The target was signal peptidase I from Katanobacteria, possibly a single domain of it.

Target sequence: MSQIETGNLNKKTLENPETRGWVLGNFIDLSLPFHSKDVEIKWGRHKKGETKDSAYVDVPTKALAILIYGKLSIKFPEQDQDIVLEKEGDYIYNEGRLHHILNVFEDSLLITIRWPSLKA

Starting minibinder sequence: MELTEEQKKDRKEILEILAKKYPYAGIEVNLDKNTATIYLGPGKPPFPVRGDPENLLSSLLEMVKAAQ

A model of the two together, with the target as the first chain:
């Protein structure tokens, strides 16, 4: 049993593309160090030109998305907001699983943190 | 590209059906690649579908109805 684990999240997410960048949360095996019921984390690498229109069943969770580098926008059509993230540390906080449209203007890294981490 | 009102209606109906079993369900649409992907929850394998952009979501809705 190790108290310290190291690695590289680019490598981890590239080797497991089916996870879509979700690296930590309640969906991880309980015996593994990245399991948590309290929080889930996405390592979101987005290529220039990517666009996605995402809709979800609404759940009572909170989300913080943080731009580490790059430039992208997230439009929330039901909230009539279009947010551009373009500087290191720019963020969006929201509650619920909101319908949103992603447009990626430059290769970007967006870290998304949601809490709690609900398991279906 | 923006979904039409009919496409939004189909997507909503797909989500309503999926929600009965999968409370974390989501749909991601990429019209540039003519794909729609159903996600049943974090850590579950995605279910991608390709098709004609005009019929992509309506075809997916019929598949989801048939699988009920």
């Amino acid at each position: 049993m190790s108290q310290i684990e190291t690695g590289n999240l680019n490598k981890k997410t590239l080797e497991n593309p089916e996870t879509r960048g979700w690296v930590l949360g309640n969906f991880i095996d309980l015996s593994l160090p990245f399991h948590s019921k309290d929080v889930e984390i996405k390592w979101g690498r987005h290529k220039k030109g990517e666009t996605k229109d995402s809709a979800y069943v609404d759940v009572p969770t909170k989300a913080l998305a943080i731009l580490i580098y790059g430039k992208l926008s997230i439009k929330f059509p039901e909230q009539d907001q279009d947010i551009v993230l373009e500087k290191e540390g720019d963020y969006i906080y929201n509650e619920g699983r909101l319908h949103h449209i992603l447009n990626v203007f430059e290769d970007s890294l967006l870290i998304t943190i949601r809490w709690p981490s609900l398991k279906a | 590209m923006e979904l039409t009102e009919e496409q939004k209606k189909d997507r909503k109906e797909i989500l309503e059906i999926l929600a009965k079993k999968y409370p974390y369900a989501g749909i991601e649409v990429n019209l540039d690649k003519n794909t729609a992907t159903i996600y049943l929850g974090p850590g579950k394998p995605p279910f991608p579908v390709r098709g004609d952009p005009e019929n992509l979501l309506s075809s997916l809705l019929e598949m989801v109805k048939a699988a009920q």

All structures and binding outcomes described here were predicted computationally, and none was measured.

The first mutant changed Leu15 to Phe, Tyr24 to Phe and Glu28 to Asp in the starting binder, which served as the template until something outscored it. Leu15, in the first helix, lay against target Ala55 and Tyr56. The loop residue Tyr24 rested on target Val59 and Leu118 through Ala120. Glu28, in the first strand, formed salt bridges with target Arg20 and Lys52. Predicted binding was unchanged. Both phenylalanines kept the old packing partners and Asp28 kept the salt bridges, though position 24 lost a hydrogen bond to the target's Leu118 backbone.

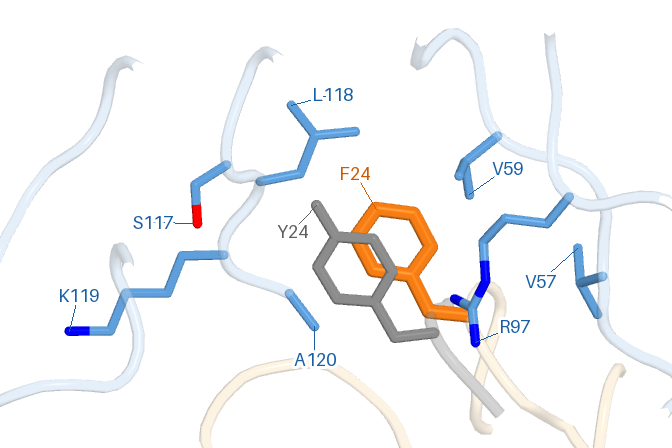
Tyr24 to Phe near target Val59 and Leu118 through Ala120, with the old side chain gray, the new one orange and target residues blue. The close-ups each come from a single predicted structure, whose polar contacts are dashed; only those that persist from model to model count as bonds in the text.

Tyr24 to Phe was then tried alone, removing the hydroxyl that bonded to target Leu118. The mutant scored level with the template. The ring still covered the same patch, suggesting that the hydroxyl was dispensable.

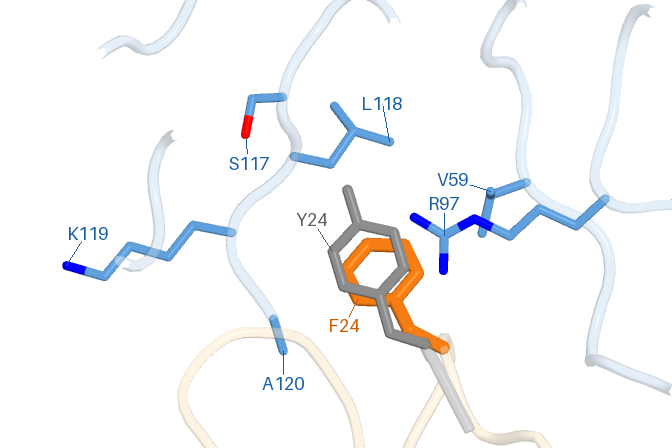
Tyr24 to Phe beside target Val59, Arg97 and Leu118.

Next, Leu15 to Asn was paired with Lys44 to Gly. The leucine had leaned on target Ala55 and Tyr56, while the loop lysine only grazed target Glu18. Predicted binding stayed about the same. Asn15 made just glancing contacts, but binder Leu31 gained a backbone hydrogen bond with target Thr51, which may have offset the lost packing.

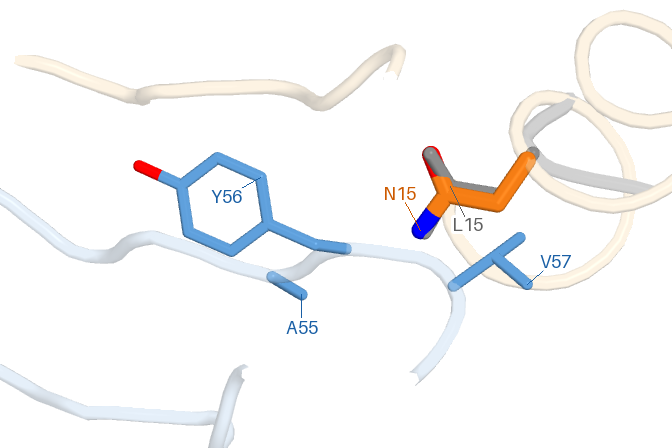
Leu15 to Asn opposite target Ala55, Tyr56 and Val57.

Glu28 to Arg and Val29 to Ser altered the first strand, where Glu28 paired with target Arg20 and Lys52 and the Val29 backbone bonded to that of target Asp53. The mutant scored below the template, and the model could not place it reliably. A positive charge beside two basic target residues was a plausible cause, but serine also favors strands less than valine does.

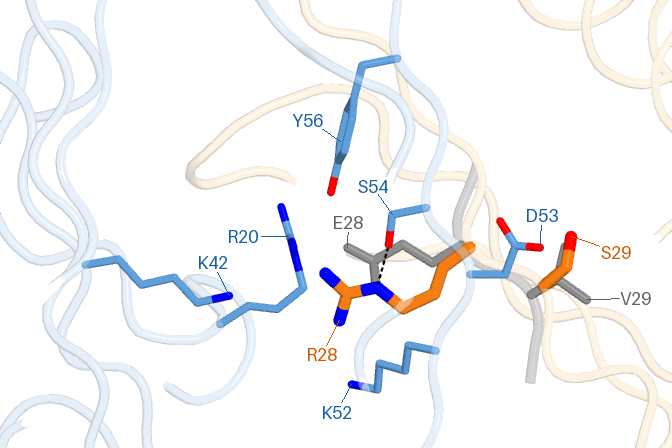
Glu28 to Arg and Val29 to Ser, with target Arg20, Lys52 and Asp53.

Tyr24 to His came with Tyr39 to Phe. Tyr24 had covered the target's Val59 and Leu118 patch, and Tyr39, in the second strand, lay against target Arg20. The model found no real difference in binding. His24 retained target Leu118 and Ala120 and bonded to the Lys119 backbone, while Phe39 still met Arg20, so a ring was apparently sufficient there.

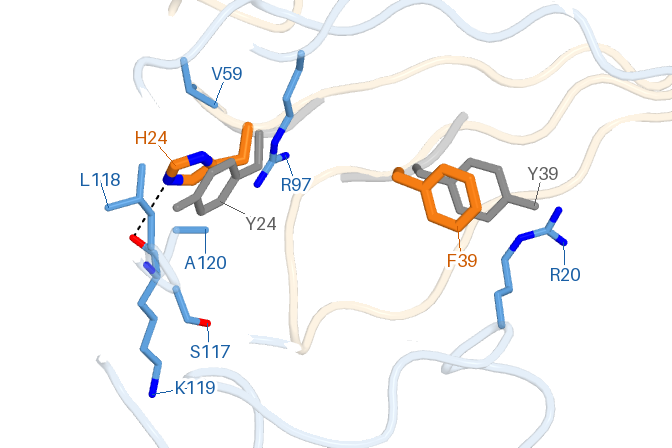
Tyr24 to His and Tyr39 to Phe, with target Arg20, Leu118 and Lys119.

Leu3 to His replaced a residue near the binder's N-terminus that only brushed target Asp53. Predicted binding was unchanged. The histidine settled against Asp53 and hydrogen-bonded to it, but such a bond on a terminal loop may have gained little over bonding to water.

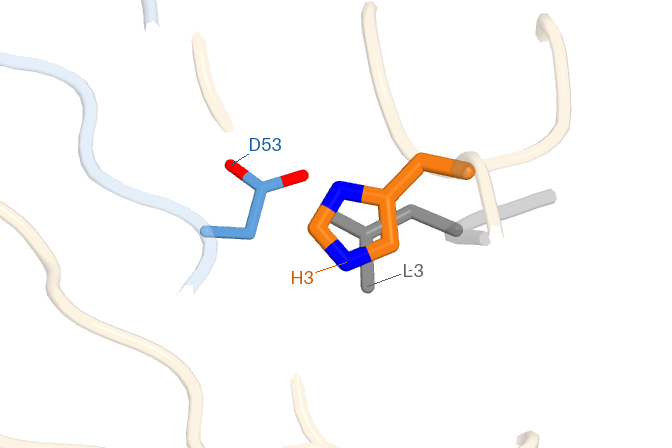
Leu3 to His next to target Asp53.

Glu28 to Asp was then made by itself. Besides bridging to target Arg20 and Lys52, the glutamate had touched Ser54 and hydrogen-bonded to Tyr56. Predicted binding was improved, and this mutant became the template. Asp28 kept the Lys52 salt bridge and bonded to Ser54, giving up Arg20 and Tyr56. The shorter acid may have fitted these nearby partners with less loss of freedom, although the contacts did not explain why the first mutant, which also carried it, showed no gain.

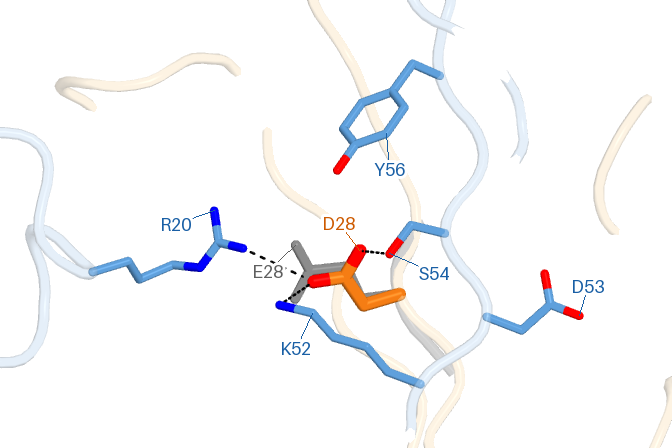
Glu28 to Asp among target Arg20, Lys52, Ser54 and Tyr56.

Pro23 to Val and Tyr24 to Gln reworked the loop after the first helix. Pro23 had skimmed target Val57 and Val59, while Tyr24 covered its usual patch and, in this template, bonded through its backbone to target Arg97. The mutant was predicted to bind better, and both substitutions were carried forward. Gln24 hydrogen-bonded to target Arg97 and the Leu118 backbone, whereas Val23 made only light contact. An amide, able to donate and accept hydrogen bonds, probably suited those partners, though removing the proline could also have relaxed the loop.

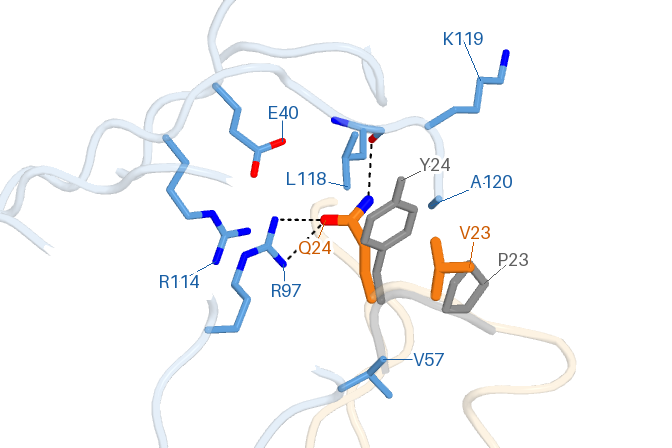
Pro23 to Val and Tyr24 to Gln near target Val57, Arg97 and Leu118.

Arg11 to Thr was combined with Lys44 to Glu. From the first helix, Arg11 had formed a salt bridge with target Asp53, lain across Ala55 and hydrogen-bonded to His99. Lys44 now rested on target Ala120. The mutant scored far below the template. Thr11 scarcely reached Ala55, while Glu44 stayed on Ala120. Loss of the arginine's network seemed the likelier cause, but the charge reversal could have contributed.

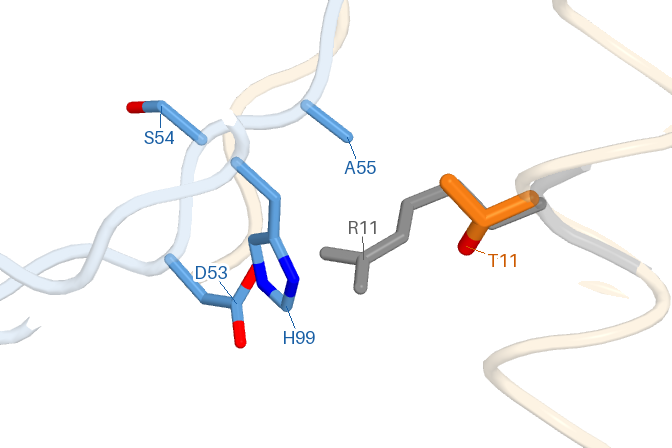
Arg11 to Thr facing target Asp53, Ala55 and His99.

Another mutant carried Leu3 to Arg, Ile27 to Ala and Leu40 to Glu. In the template, Leu3 sat against target Asp53, Ile27 paired backbone to backbone with target Ala55, and the loop residue Leu40 grazed target Ala120. By the model, it was far less likely to bind. No dependable docked arrangement emerged. Shrinking one hydrophobic residue and charging another may have undermined the fold that presented the strand.

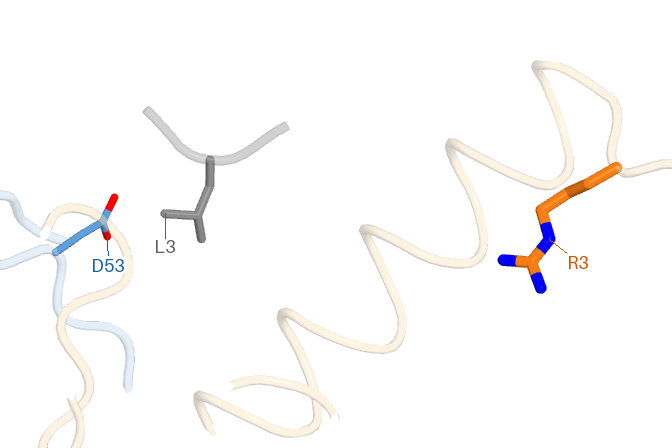
Leu3 to Arg near target Asp53, with the mutant laid onto the template's pose.

Leu3 to Ala, Leu15 to Asn and Lys44 to Glu followed. On the target, Leu3 had contacted Asp53, Leu15 had covered Ala55 and Tyr56, and Lys44 had met Ala120. Predicted binding was greatly reduced. Ala3 had no stable partner, Asn15 traded packing for a hydrogen bond to the target's Ala55 backbone, and Glu44 lay loosely near target Glu18, Arg20 and Ala120. Since Asn15 had been tolerated earlier, the cost perhaps came from losing both leucines, or from the acid at position 44.

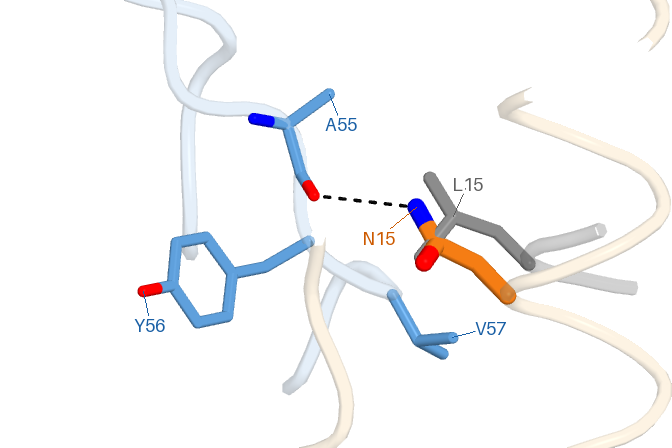
Leu15 to Asn alongside target Ala55, Tyr56 and Val57.

Met1 to Gln, Gly26 to Ser and Ile27 to Val were made together. Met1 had no lasting contact, Gly26 lightly met target Ala55 and Tyr56, and Ile27 held its backbone bond to Ala55. This mutant scored far above the template and replaced it, bringing all three substitutions along. Ser26 lay against target Tyr56, and Val27 preserved the backbone pairing. Binder Arg11 gained a bond to the target's Asp53 backbone, and binder Glu2 formed a salt bridge with target Lys75. Replacing a flexible glycine plausibly steadied the pairing strand, though no substitution could be credited individually.

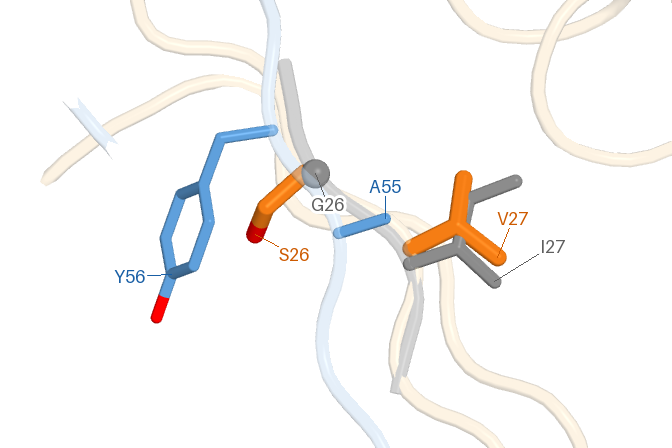
Gly26 to Ser and Ile27 to Val beside target Ala55 and Tyr56.

Lys8 to Glu and Met63 to Lys, in the first and second helices respectively, changed residues with no consistent target contact. The pair was predicted to impair binding severely. Glu8 bonded to target His99 but sat near the like charge of Asp53. The binder shifted, its Leu15 leaving target Tyr56 and its Ala19 and Ala25 releasing target Val57. Either repulsion or disturbed packing around the second helix could have been responsible.

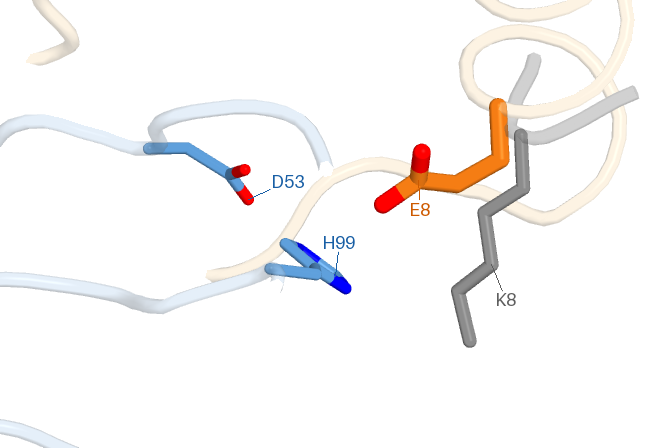
Lys8 to Glu near target Asp53 and His99.

Arg11 to Met, made alone, put a long, uncharged side chain where arginine had engaged target Asp53, Ala55 and His99. The mutant was predicted to bind far worse. Met11 kept only the Ala55 contact, implying that the arginine's value lay largely in its charged, hydrogen-bonding tip.

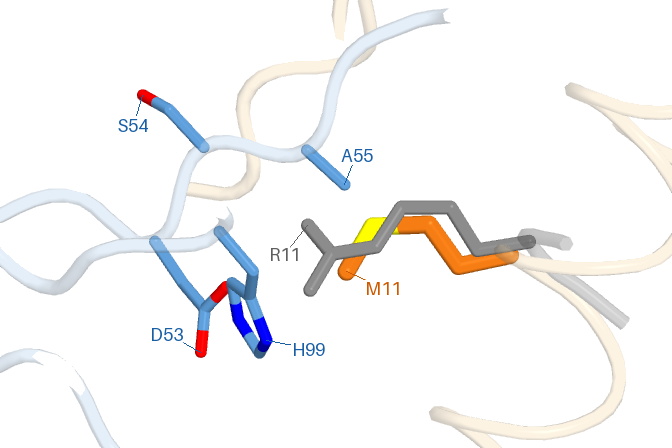
Arg11 to Met facing target Asp53, Ala55 and His99.

Lys8 to Glu was then tried singly, again replacing a lysine without a regular target partner. It scored about even with the template, although Glu8 still lay close to target Asp53. That repulsion thus seemed tolerable, which pointed to Met63 to Lys, alone or in combination, as the source of the earlier loss.

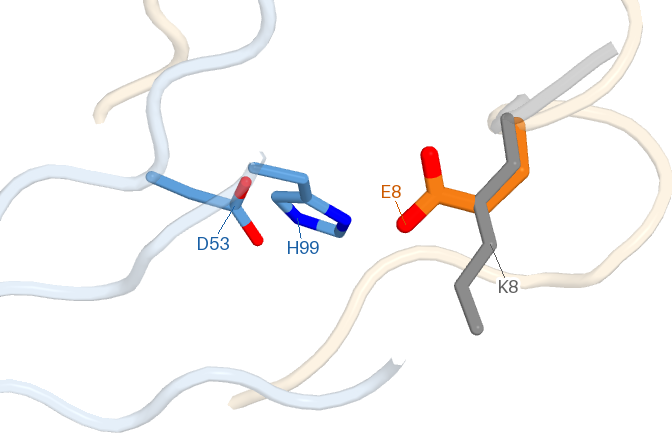
Lys8 to Glu, with target Asp53 and His99.

Val27 to Pro altered the strand residue whose backbone paired with target Ala55. Predicted binding was sharply reduced, and the model settled on no trustworthy complex. Proline lacks an amide hydrogen and distorts strands, so it probably broke the pairing between the proteins.

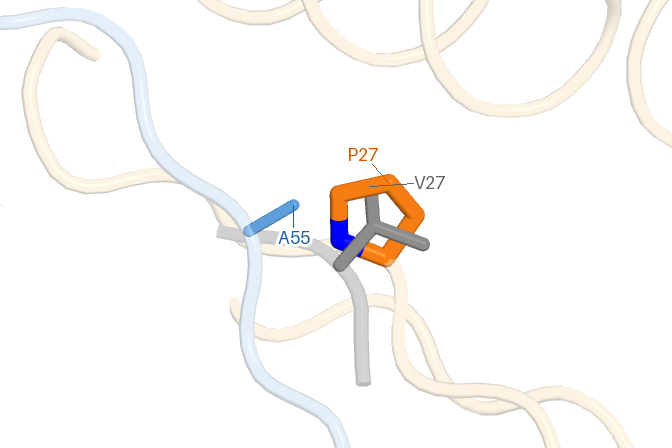
Val27 to Pro opposite target Ala55.

Arg11 to Met returned with Lys33 to Glu. The arginine had bonded to target Asp53 and His99, whereas the loop lysine had no persistent contact. The mutant scored far below the template. Met11 again touched only target Ala55 and Glu33 found no partner, so losing the arginine appeared sufficient to explain the result.

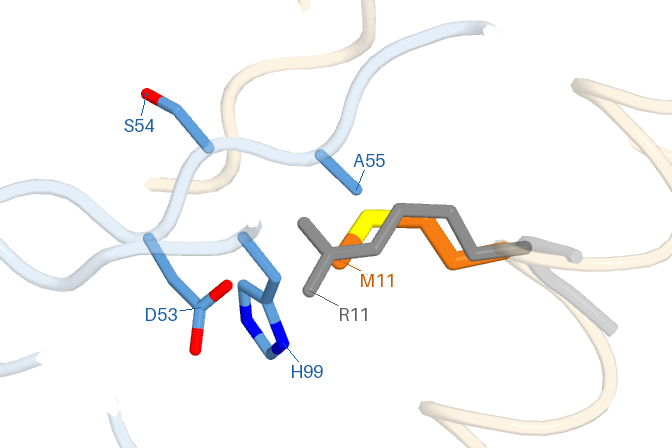
Arg11 to Met among target Asp53, Ser54, Ala55 and His99.

The best design overall carried Met1 to Gln, Pro23 to Val, Tyr24 to Gln, Gly26 to Ser, Ile27 to Val and Glu28 to Asp. It was predicted to bind far better than the starting binder, with a confidently modelled interface.

Final sequence: QELTEEQKKDRKEILEILAKKYVQASVDVNLDKNTATIYLGPGKPPFPVRGDPENLLSSLLEMVKAAQ

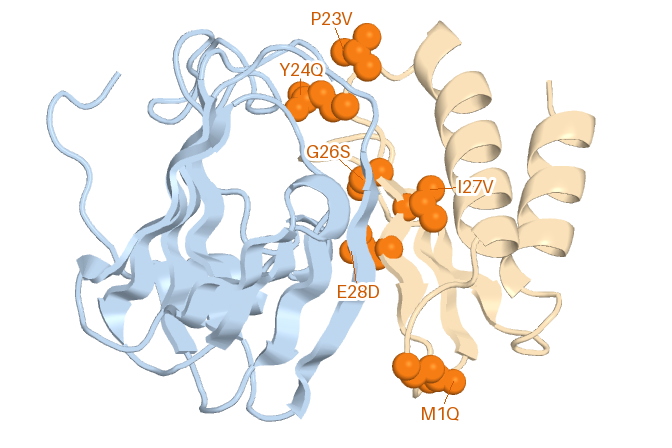
The whole final complex, with the target pale blue, the binder pale orange and side chains that differ from the start as orange spheres.

The predictions favored a binder that laid a strand along the target, with the backbones of binder residues 25, 27 and 29 bonded to target Val57, Ala55 and Asp53. The best version had serine at 26 against target Tyr56, a β-branched residue at 27, and a short acid at 28 for target Lys52 and Ser54. The clearest side-chain preference was for arginine at 11, linking target Asp53 and His99. Around these, binder Leu15 and Ala19 supplied nonpolar packing over target Ala55 through Val57, and an aromatic ring at 39 met target Arg20. Position 24 accepted several rings, but glutamine, introduced with Val23, did better and bonded to target Arg97 and Leu118.

The predictions argued most directly against removing the binder's Arg11 or putting proline at 27. On evidence from combined substitutions only, they also disfavored a positive charge at 28, alanine at 27, an acid at 44, and charges in place of the binder's hydrophobic Leu40 or Met63.